A tyrosine on a strand of the Smr domain-containing protein offers its broad aromatic ring to a binder, and this is where the starting nanobody gathers several of its side chains.

Target sequence: MAPPEQPSYEIDLHGMTGDQAVRETHQRLLQIRAGRMSCKVRIITGRGGHTHDGVSVLGPAVESWLQTEGRRVASVSDVQWARDHGSLLVQITIREEAD

Starting nanobody: QVQLQESGGGLVQAGGSLRLSCAASGSTFPIFEMGWYRQAPGKEREFVAAIDLIGNPKYADSVKGRFTISRDNAKNTVYLQMNSLKPEDTAVYYCAVRLHPRPGRYYWGQGTQVTVSS

Predicted starting complex, target first:
């Protein structure tokens, strides 16, 4: 039985403000895009469990950026929450990959 | 294709430090993963450390806390800062790079000798 495809990159944003998280995501995804290879990226946002529970403010901010600017500037083609809602699973799709 | 130039090896006393460098040329794009393996005489080559394009490092348990890997993407160069060296760290250290995010082949340097005297 083949294992599920693992992410090629992880970006850990826990503990950041919403602004910091978006800027970090932007910077890291542009670095990834420069590699010119389709890949999966796991973005760890945390579930808010370290800040009195219930609300992770950086997650929604990062998701919103991914669905707008990420698609435009970083070749984001799919964005889904992981089952535990502590991370976002992001597909980067490049039509002509670097050899 | 990709060519690897290692430097920084040598002889050092136990407790000392060395910094290894490896510059990759021949790729127009940033390399996905760069790292180091080592091989002592009569032993199998073993993983030491690797770092991906966005800076996430991985370390073998035997070097955690003593070695620090880093990279300069503009130069396609990887560094290994080795502190608190022990005689058991004596080996030929090989630069290794992987060009693609998908699992695949590593490309290898020629190796640089690190010798830690007691």
């Amino acid at each position: 039985m083949a294992p599920p495809e693992q992410p090629s990159y992880e970006i850990d944003l826990h503990g950041m403000t919403g602004d910091q998280a978006v800027r970090e995501t932007h910077q890291r995804l542009l670095q990834i895009r420069a590699g010119r290879m389709s890949c999966k990226v796991r973005i760890i946002t945390g579930r808010g469990g370290h800040t009195h529970d219930g609300v992770s403010v950086l997650g929604p901010a990062v998701e919103s950026w991914l669905q707008t600017e990420g698609r435009r500037v970083a070749s984001v083609s799919d964005v889904q929450w992981a089952r535990d809602h502590g991370s976002l699973l992001v597909q980067i799709t490049i039509r002509e990959e670097a050899d | 294709q990709v060519q690897l130039q290692e430097s920084g090896g040598g002889l050092v006393q136990a407790g000392g430090s060395l910094r290894l460098s490896c510059a990759a040329s021949g790729s127009t794009f940033p390399i996905f993963e760069m790292g180091w393996y080592r091989q002592a005489p009569g032993k199998e080559r073993e993983f030491v450390a690797a770092i991906d394009l966005i800076g996430n490092p991985k370390y073998a348990d035997s070097v955690k806390g003593r070695f620090t890997i880093s990279r300069d993407n503009a130069k396609n160069t990887v560094y290994l800062q080795m502190n608190s060296l022990k005689p058991e760290d004596t080996a030929v250290y090989y630069c290794a790079v992987r060009l693609h995010p998908r699992p695949g082949r590593y490309y290898w340097g020629q190796g640089t000798q690190v010798t830690v005297s007691s």

Residues are numbered sequentially along each chain, not by an antibody scheme. All structures and changes in binding described here come from computer prediction, with no laboratory measurement.

The tyrosine is the target's Y9. At the start, the nanobody's F32 in CDR1 and D52, L53 and I54 in CDR2 all lie against it, while N56 hydrogen-bonds to the backbone of the neighbouring target residue, E10. In CDR3, H100 and P101 meet the target's M37. Each round mutates the current lead, initially the starting nanobody, and is compared with it.

## Round 1: positions 103 and 104

What do P103G and G104S do in CDR3? Predicted binding is improved, and the pair is carried forward.

Neither position holds a steady contact with the target, before or after. The gain appears next door, where the nanobody's R102 now hydrogen-bonds to the backbone of target S38. Moving the flexible glycine and removing a rigid proline may let the loop settle differently, though neither mutation can be credited alone.

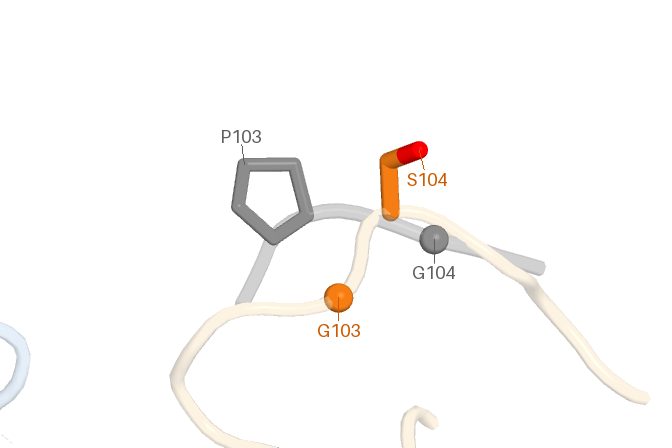
P103G and G104S, with no target residue near enough to draw; in the close-ups, old side chains are gray, new ones orange and target residues blue. Throughout, dashed lines are the polar contacts of just the one model drawn; the description keeps to bonds found in a majority of the models.

## Round 2: positions 29 and 32

How does CDR1 take F29H together with F32L? Predicted binding is far weaker, and the lead stays.

In the lead, F29 rests against target A98, and F32 against S8 and Y9. The variant cannot be placed reliably, so its contacts are unknown. Leucine may be a poor substitute for a flat ring beside Y9, but the two mutations are not separated.

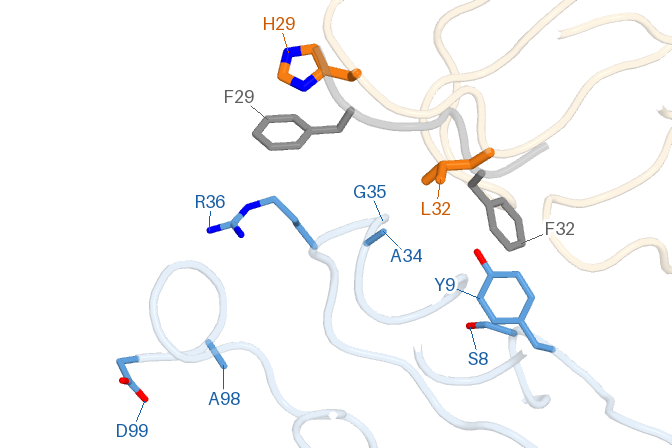
F29H and F32L, with target residues including S8, Y9 and A98.

## Round 3: positions 53 and 54

What follows from L53F and I54G in CDR2? The pair is predicted to be very damaging and is dropped.

L53 touches target Y9, while I54 bridges Y9 and the helix residues R28, Q31 and I32. No dependable binding arrangement emerges for the variant. Glycine removes that whole hydrophobic bridge, a plausible cause, although the bulkier F53 could also contribute.

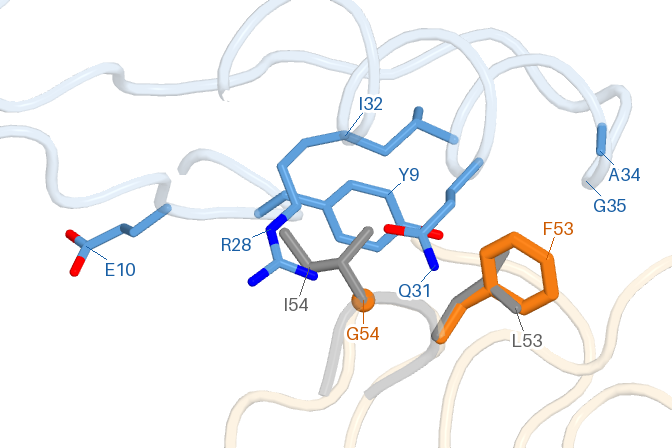
L53F and I54G, laid onto the earlier design's pose, near target Y9, R28, Q31 and I32.

## Round 4: position 102

How does R102Y fare in CDR3? Predicted binding is reduced, so arginine stays.

R102 has a hydrogen bond to the target's S38 backbone and a salt bridge with E97. Tyrosine gives up both, instead touching C39 and bonding to the K40 backbone. The nanobody's I54 also loses target Q31. The new contacts apparently do not repay the old ones.

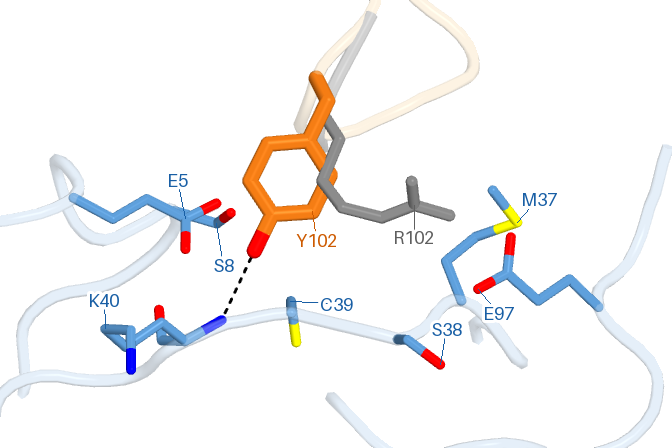
R102Y, with target residues including S38, C39, K40 and E97.

## Round 5: position 33

What happens with E33L in CDR1? It is predicted to destabilize the complex severely and is set aside.

E33 makes no steady contact with the target, yet the variant's position on the target becomes uncertain. The contacts do not explain this result.

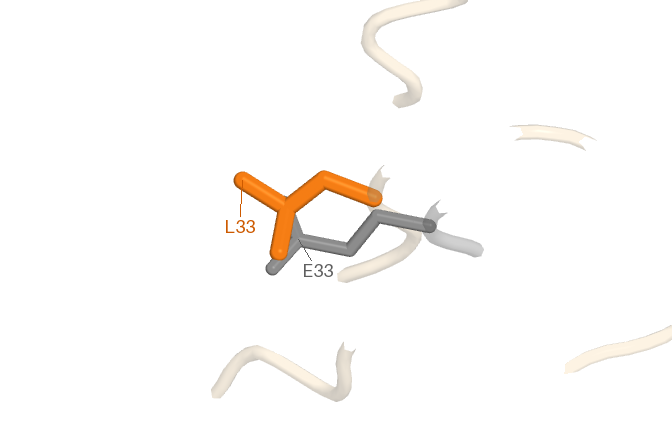
E33L, with no target residue close enough to be drawn.

## Round 6: positions 33 and 106

And if E33L comes with Y106E in CDR3? This variant is superior by the score and becomes the current lead.

Neither position steadily touches the target in either form, but the nanobody's H100 gains contacts with target A98 and D99. Since E33L alone fares so poorly, Y106E makes the difference in this background, though it is never tried by itself. It restores the negative charge that E33L removes, so charge balance or an indirect effect on loop shape may be involved.

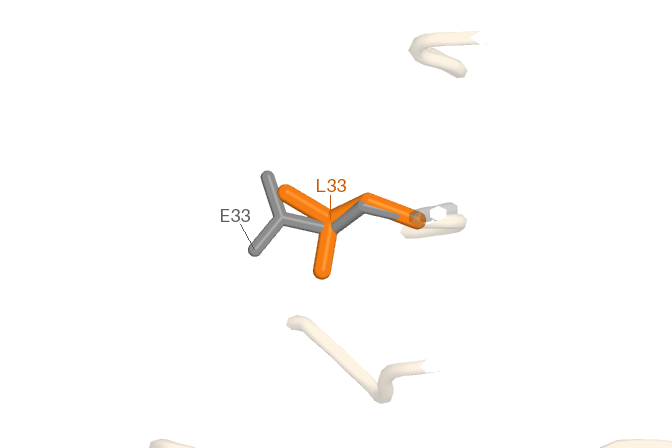
E33L in the double mutant, with no target residue within drawing range.

## Round 7: position 30

What is the effect of P30M in CDR1? Predicted binding is greatly reduced, and proline is kept.

Both side chains lie against A34 on the target's helix, but with methionine the nanobody's H100 loses target A98. Proline restricts the backbone, so its value may lie in holding CDR1 in shape, which a long, flexible side chain would not do.

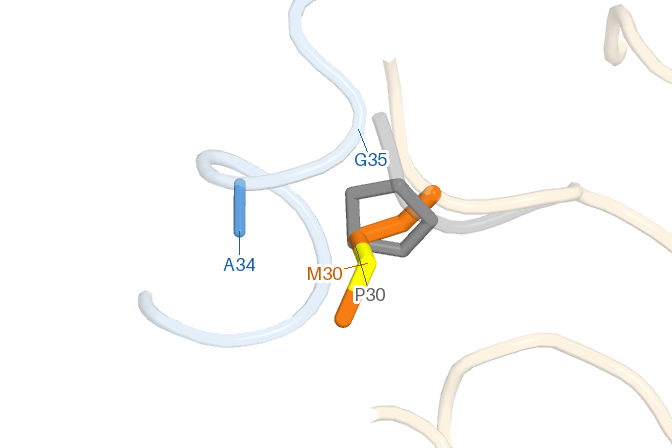
P30M beside target A34 and G35.

## Round 8: positions 32 and 54

How do F32Y in CDR1 and I54V in CDR2 perform together? They are far inferior by the score, and neither is retained.

Y32 keeps the contacts with target S8 and Y9 and adds a hydrogen bond to the S8 backbone. Valine, one carbon smaller than isoleucine, still meets Y9, R28 and I32 but no longer Q31. The nanobody's L53 picks up Q31, and P101 picks up S8. Added contacts clearly do not guarantee a better prediction. A looser fit at 54 or the cost of burying a hydroxyl at 32 could be responsible.

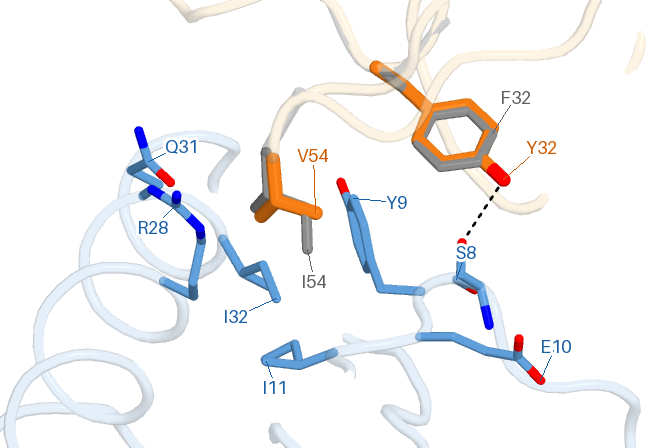
F32Y and I54V, with target residues including S8, Y9, R28, Q31 and I32.

## Round 9: position 102

What does R102H bring to CDR3? It is predicted to be advantageous and joins the current lead.

Histidine keeps the hydrogen bond to the target's S38 backbone and gives up the salt bridge with E97. Beside it, the nanobody's P101 trades target C39 for S8. Tyrosine lost both of arginine's interactions and was predicted to bind less well, which suggests that the S38 bond matters more than the charge pair.

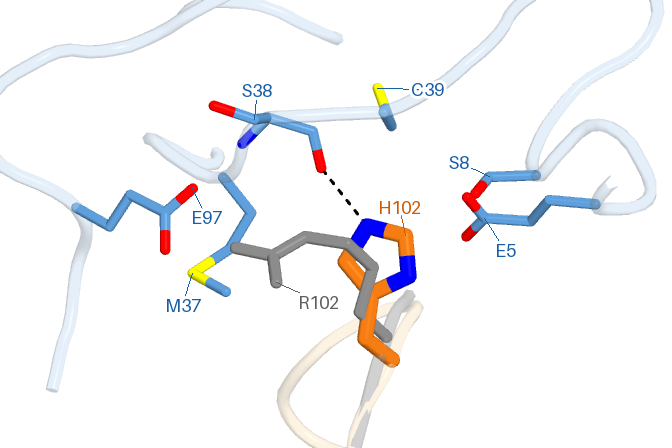
R102H, with target residues including S8, S38, C39 and E97.

## Round 10: position 29

What comes of F29S in CDR1? Predicted binding is essentially unchanged, and the lead keeps F29.

The phenylalanine now lies against target R36 and A98, whereas serine only grazes G35 and A98. Losing so much surface at no clear cost suggests that this ring contributes little. In hindsight, that casts more suspicion on F32L in round 2, although histidine at 29 need not behave like serine.

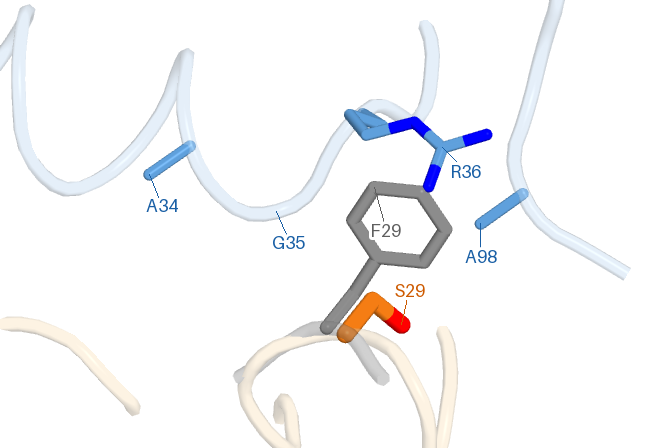
F29S near target A34, G35, R36 and A98.

## Round 11: positions 32 and 54

What if F32Y is paired with I54L? Predicted binding is weaker, and the pair is not adopted.

Y32 again bonds to the target's S8 backbone and touches S8 and Y9, where the lead's F32 touches only Y9. Leucine keeps all of isoleucine's partners: Y9, R28, Q31 and I32. The setback is smaller than with valine, consistent with a need for side-chain volume at 54, though the lead has changed in between. The loss could come from the hydroxyl, leucine's different branching, or both.

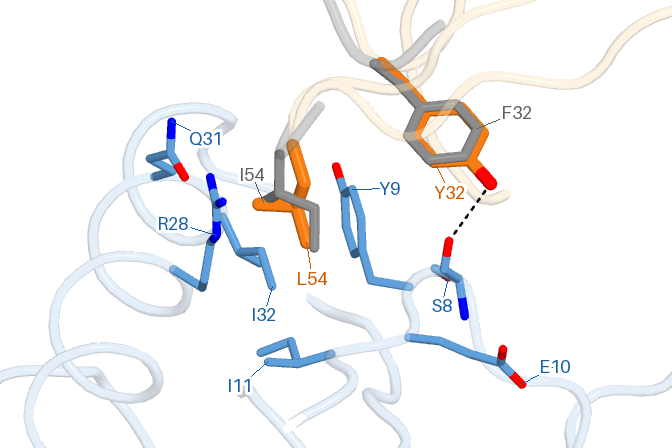
F32Y and I54L, with target residues including S8, Y9, R28, Q31 and I32.

## Round 12: positions 30 and 54

How does the design respond to P30H in CDR1 with I54G in CDR2? The combination is predicted to destabilize the complex strongly and is discarded.

The variant has no trustworthy placement. It gives up both the proline against target A34 and the isoleucine spanning Y9 and the helix. Either could account for the result, given rounds 3 and 7.

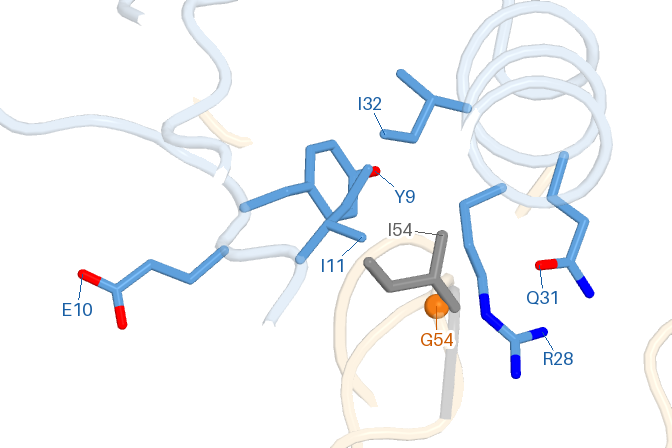
I54G, laid onto the earlier design's pose, with target residues including Y9, R28, Q31 and I32.

## Round 13: positions 52 and 53

What do D52Y and L53F do in CDR2? Predicted binding falls sharply, leaving the lead as it is.

D52 sits against target Y9, and L53 against Y9 and Q31. With two aromatic rings in their place, the prediction finds no convincing arrangement. The space around Y9 may be too tight for them. L53F has now appeared in two such variants, but never alone.

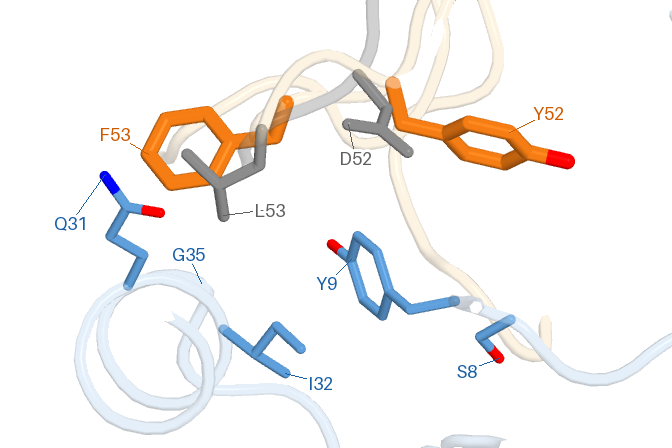
D52Y and L53F, with target residues including Y9, Q31 and I32.

## Round 14: positions 29 and 100

Where does F29G in CDR1 with H100L in CDR3 leave the design? It is much inferior by the score, so both original residues stay.

Glycine loses F29's contacts with target R36 and A98, while the nanobody's P30 gains G35. H100 touches target M37, A98 and D99 and hydrogen-bonds to the D99 backbone. Leucine, whose side chain cannot make that bond, keeps only M37. Because serine is tolerated at 29, H100L is the likelier cause, though glycine might also loosen CDR1.

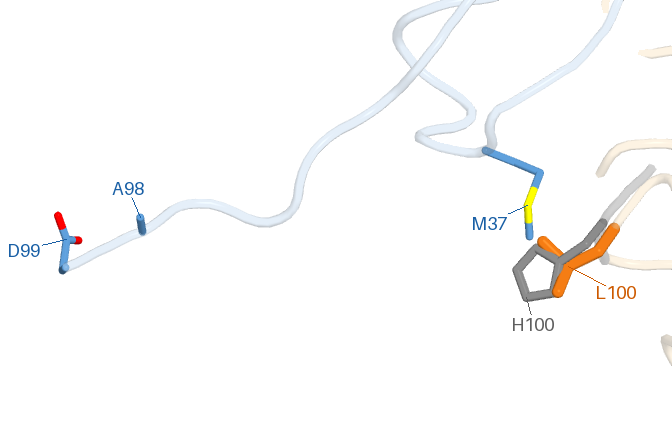
H100L beside target M37, A98 and D99.

## Round 15: positions 29 and 101

What results from F29L in CDR1 and P101W in CDR3? The mutations are predicted to be highly damaging and are left behind.

The lead has F29 against target R36 and A98, and P101 against S8 and M37. The variant's contacts cannot be read with confidence. Tryptophan is the stronger suspect, since it replaces a compact, rigid residue with the largest side chain.

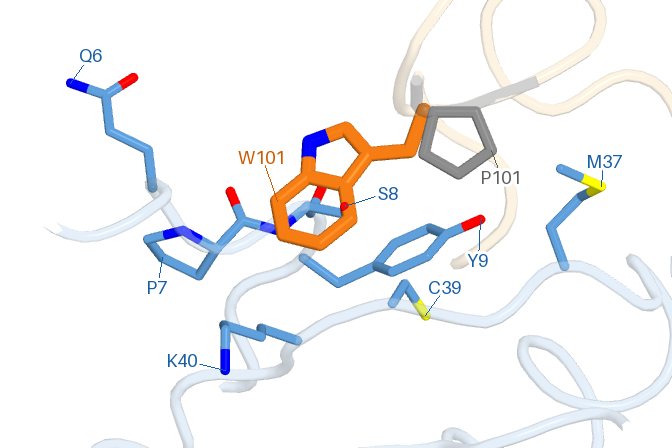
P101W, laid onto the earlier design's pose, with target residues including S8, Y9, M37 and C39.

## Round 16: positions 101 and 102

How does CDR3 fare with P101Y and H102R? Predicted binding is much weaker, and the lead is retained.

No reliable complex is modelled, so neither P101's contacts with target S8 and M37 nor the bond from 102 to S38 can be followed. Arginine at 102 undoes round 9, but earlier leads carried it and still had a defined interface. That points toward P101Y, a second large aromatic in place of this proline.

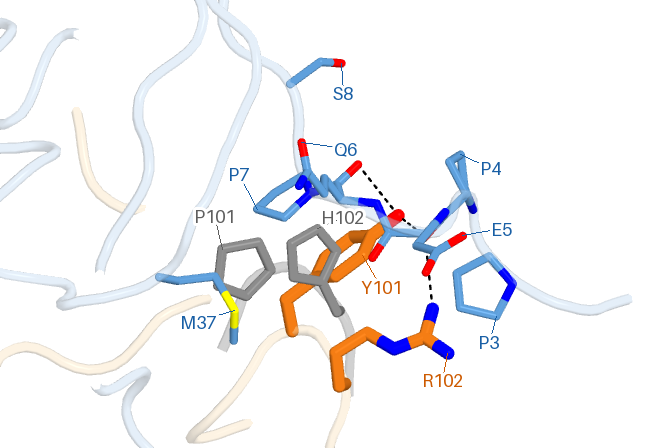
P101Y and H102R, with target residues including P7, S8 and M37.

## Round 17: position 53

What difference does L53I make in CDR2? Predicted binding is reduced, and leucine stays.

Isoleucine touches the same target residues, Y9 and Q31. The losses appear in CDR3, where H100 gives up target A98 and its bond to the D99 backbone, and P101 gives up S8. Branching closer to the backbone may shift how the whole nanobody sits.

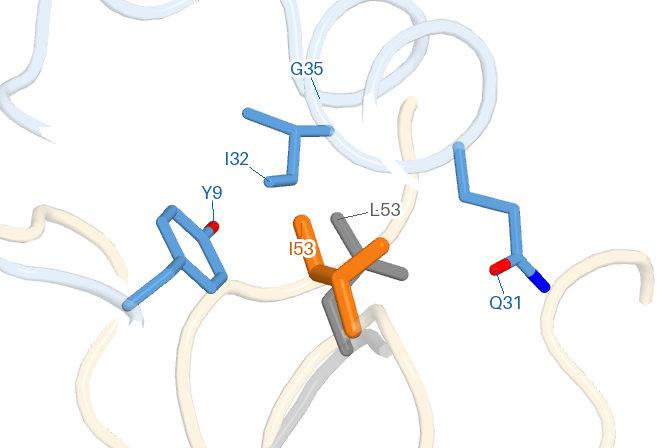
L53I, with target Y9, Q31, I32 and G35.

## The resulting design

The best design is the lead from round 9, carrying E33L, R102H, P103G, G104S and Y106E. Its predicted binding is far stronger than the start's, and its interface is modelled with confidence.

Final nanobody: QVQLQESGGGLVQAGGSLRLSCAASGSTFPIFLMGWYRQAPGKEREFVAAIDLIGNPKYADSVKGRFTISRDNAKNTVYLQMNSLKPEDTAVYYCAVRLHPHGSREYWGQGTQVTVSS

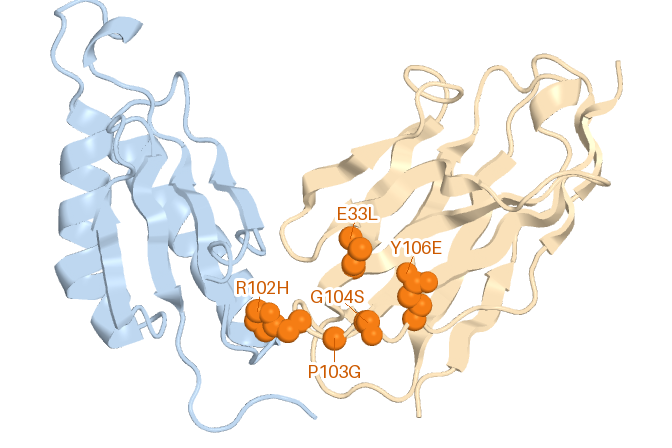
The whole final complex, with the target pale blue, the nanobody pale orange and the side chains that differ from the start as orange spheres.

## What this target wants

The predictions favor a close, largely hydrophobic fit around target Y9 and the nearby helix. That means phenylalanine at nanobody position 32, leucine at 53 and isoleucine at 54, with D52 alongside and N56 bonding to the target's E10 backbone. Even similar replacements fare worse, though only L53I is tested alone.

Proline is favored at nanobody position 30, against target A34, and at 101, against S8 and M37. Histidines at 100 and 102 supply hydrogen bonds to the target backbone at D99 and S38, while the salt bridge to target E97 appears dispensable. Position 29 tolerates serine. Away from the contacts, the predictions favor G103 with S104, and L33 when accompanied by E106.

They argue against glycine at 54, extra aromatic bulk at 52, 53 or 101, methionine at 30, and trading away the backbone hydrogen bonds made by CDR3.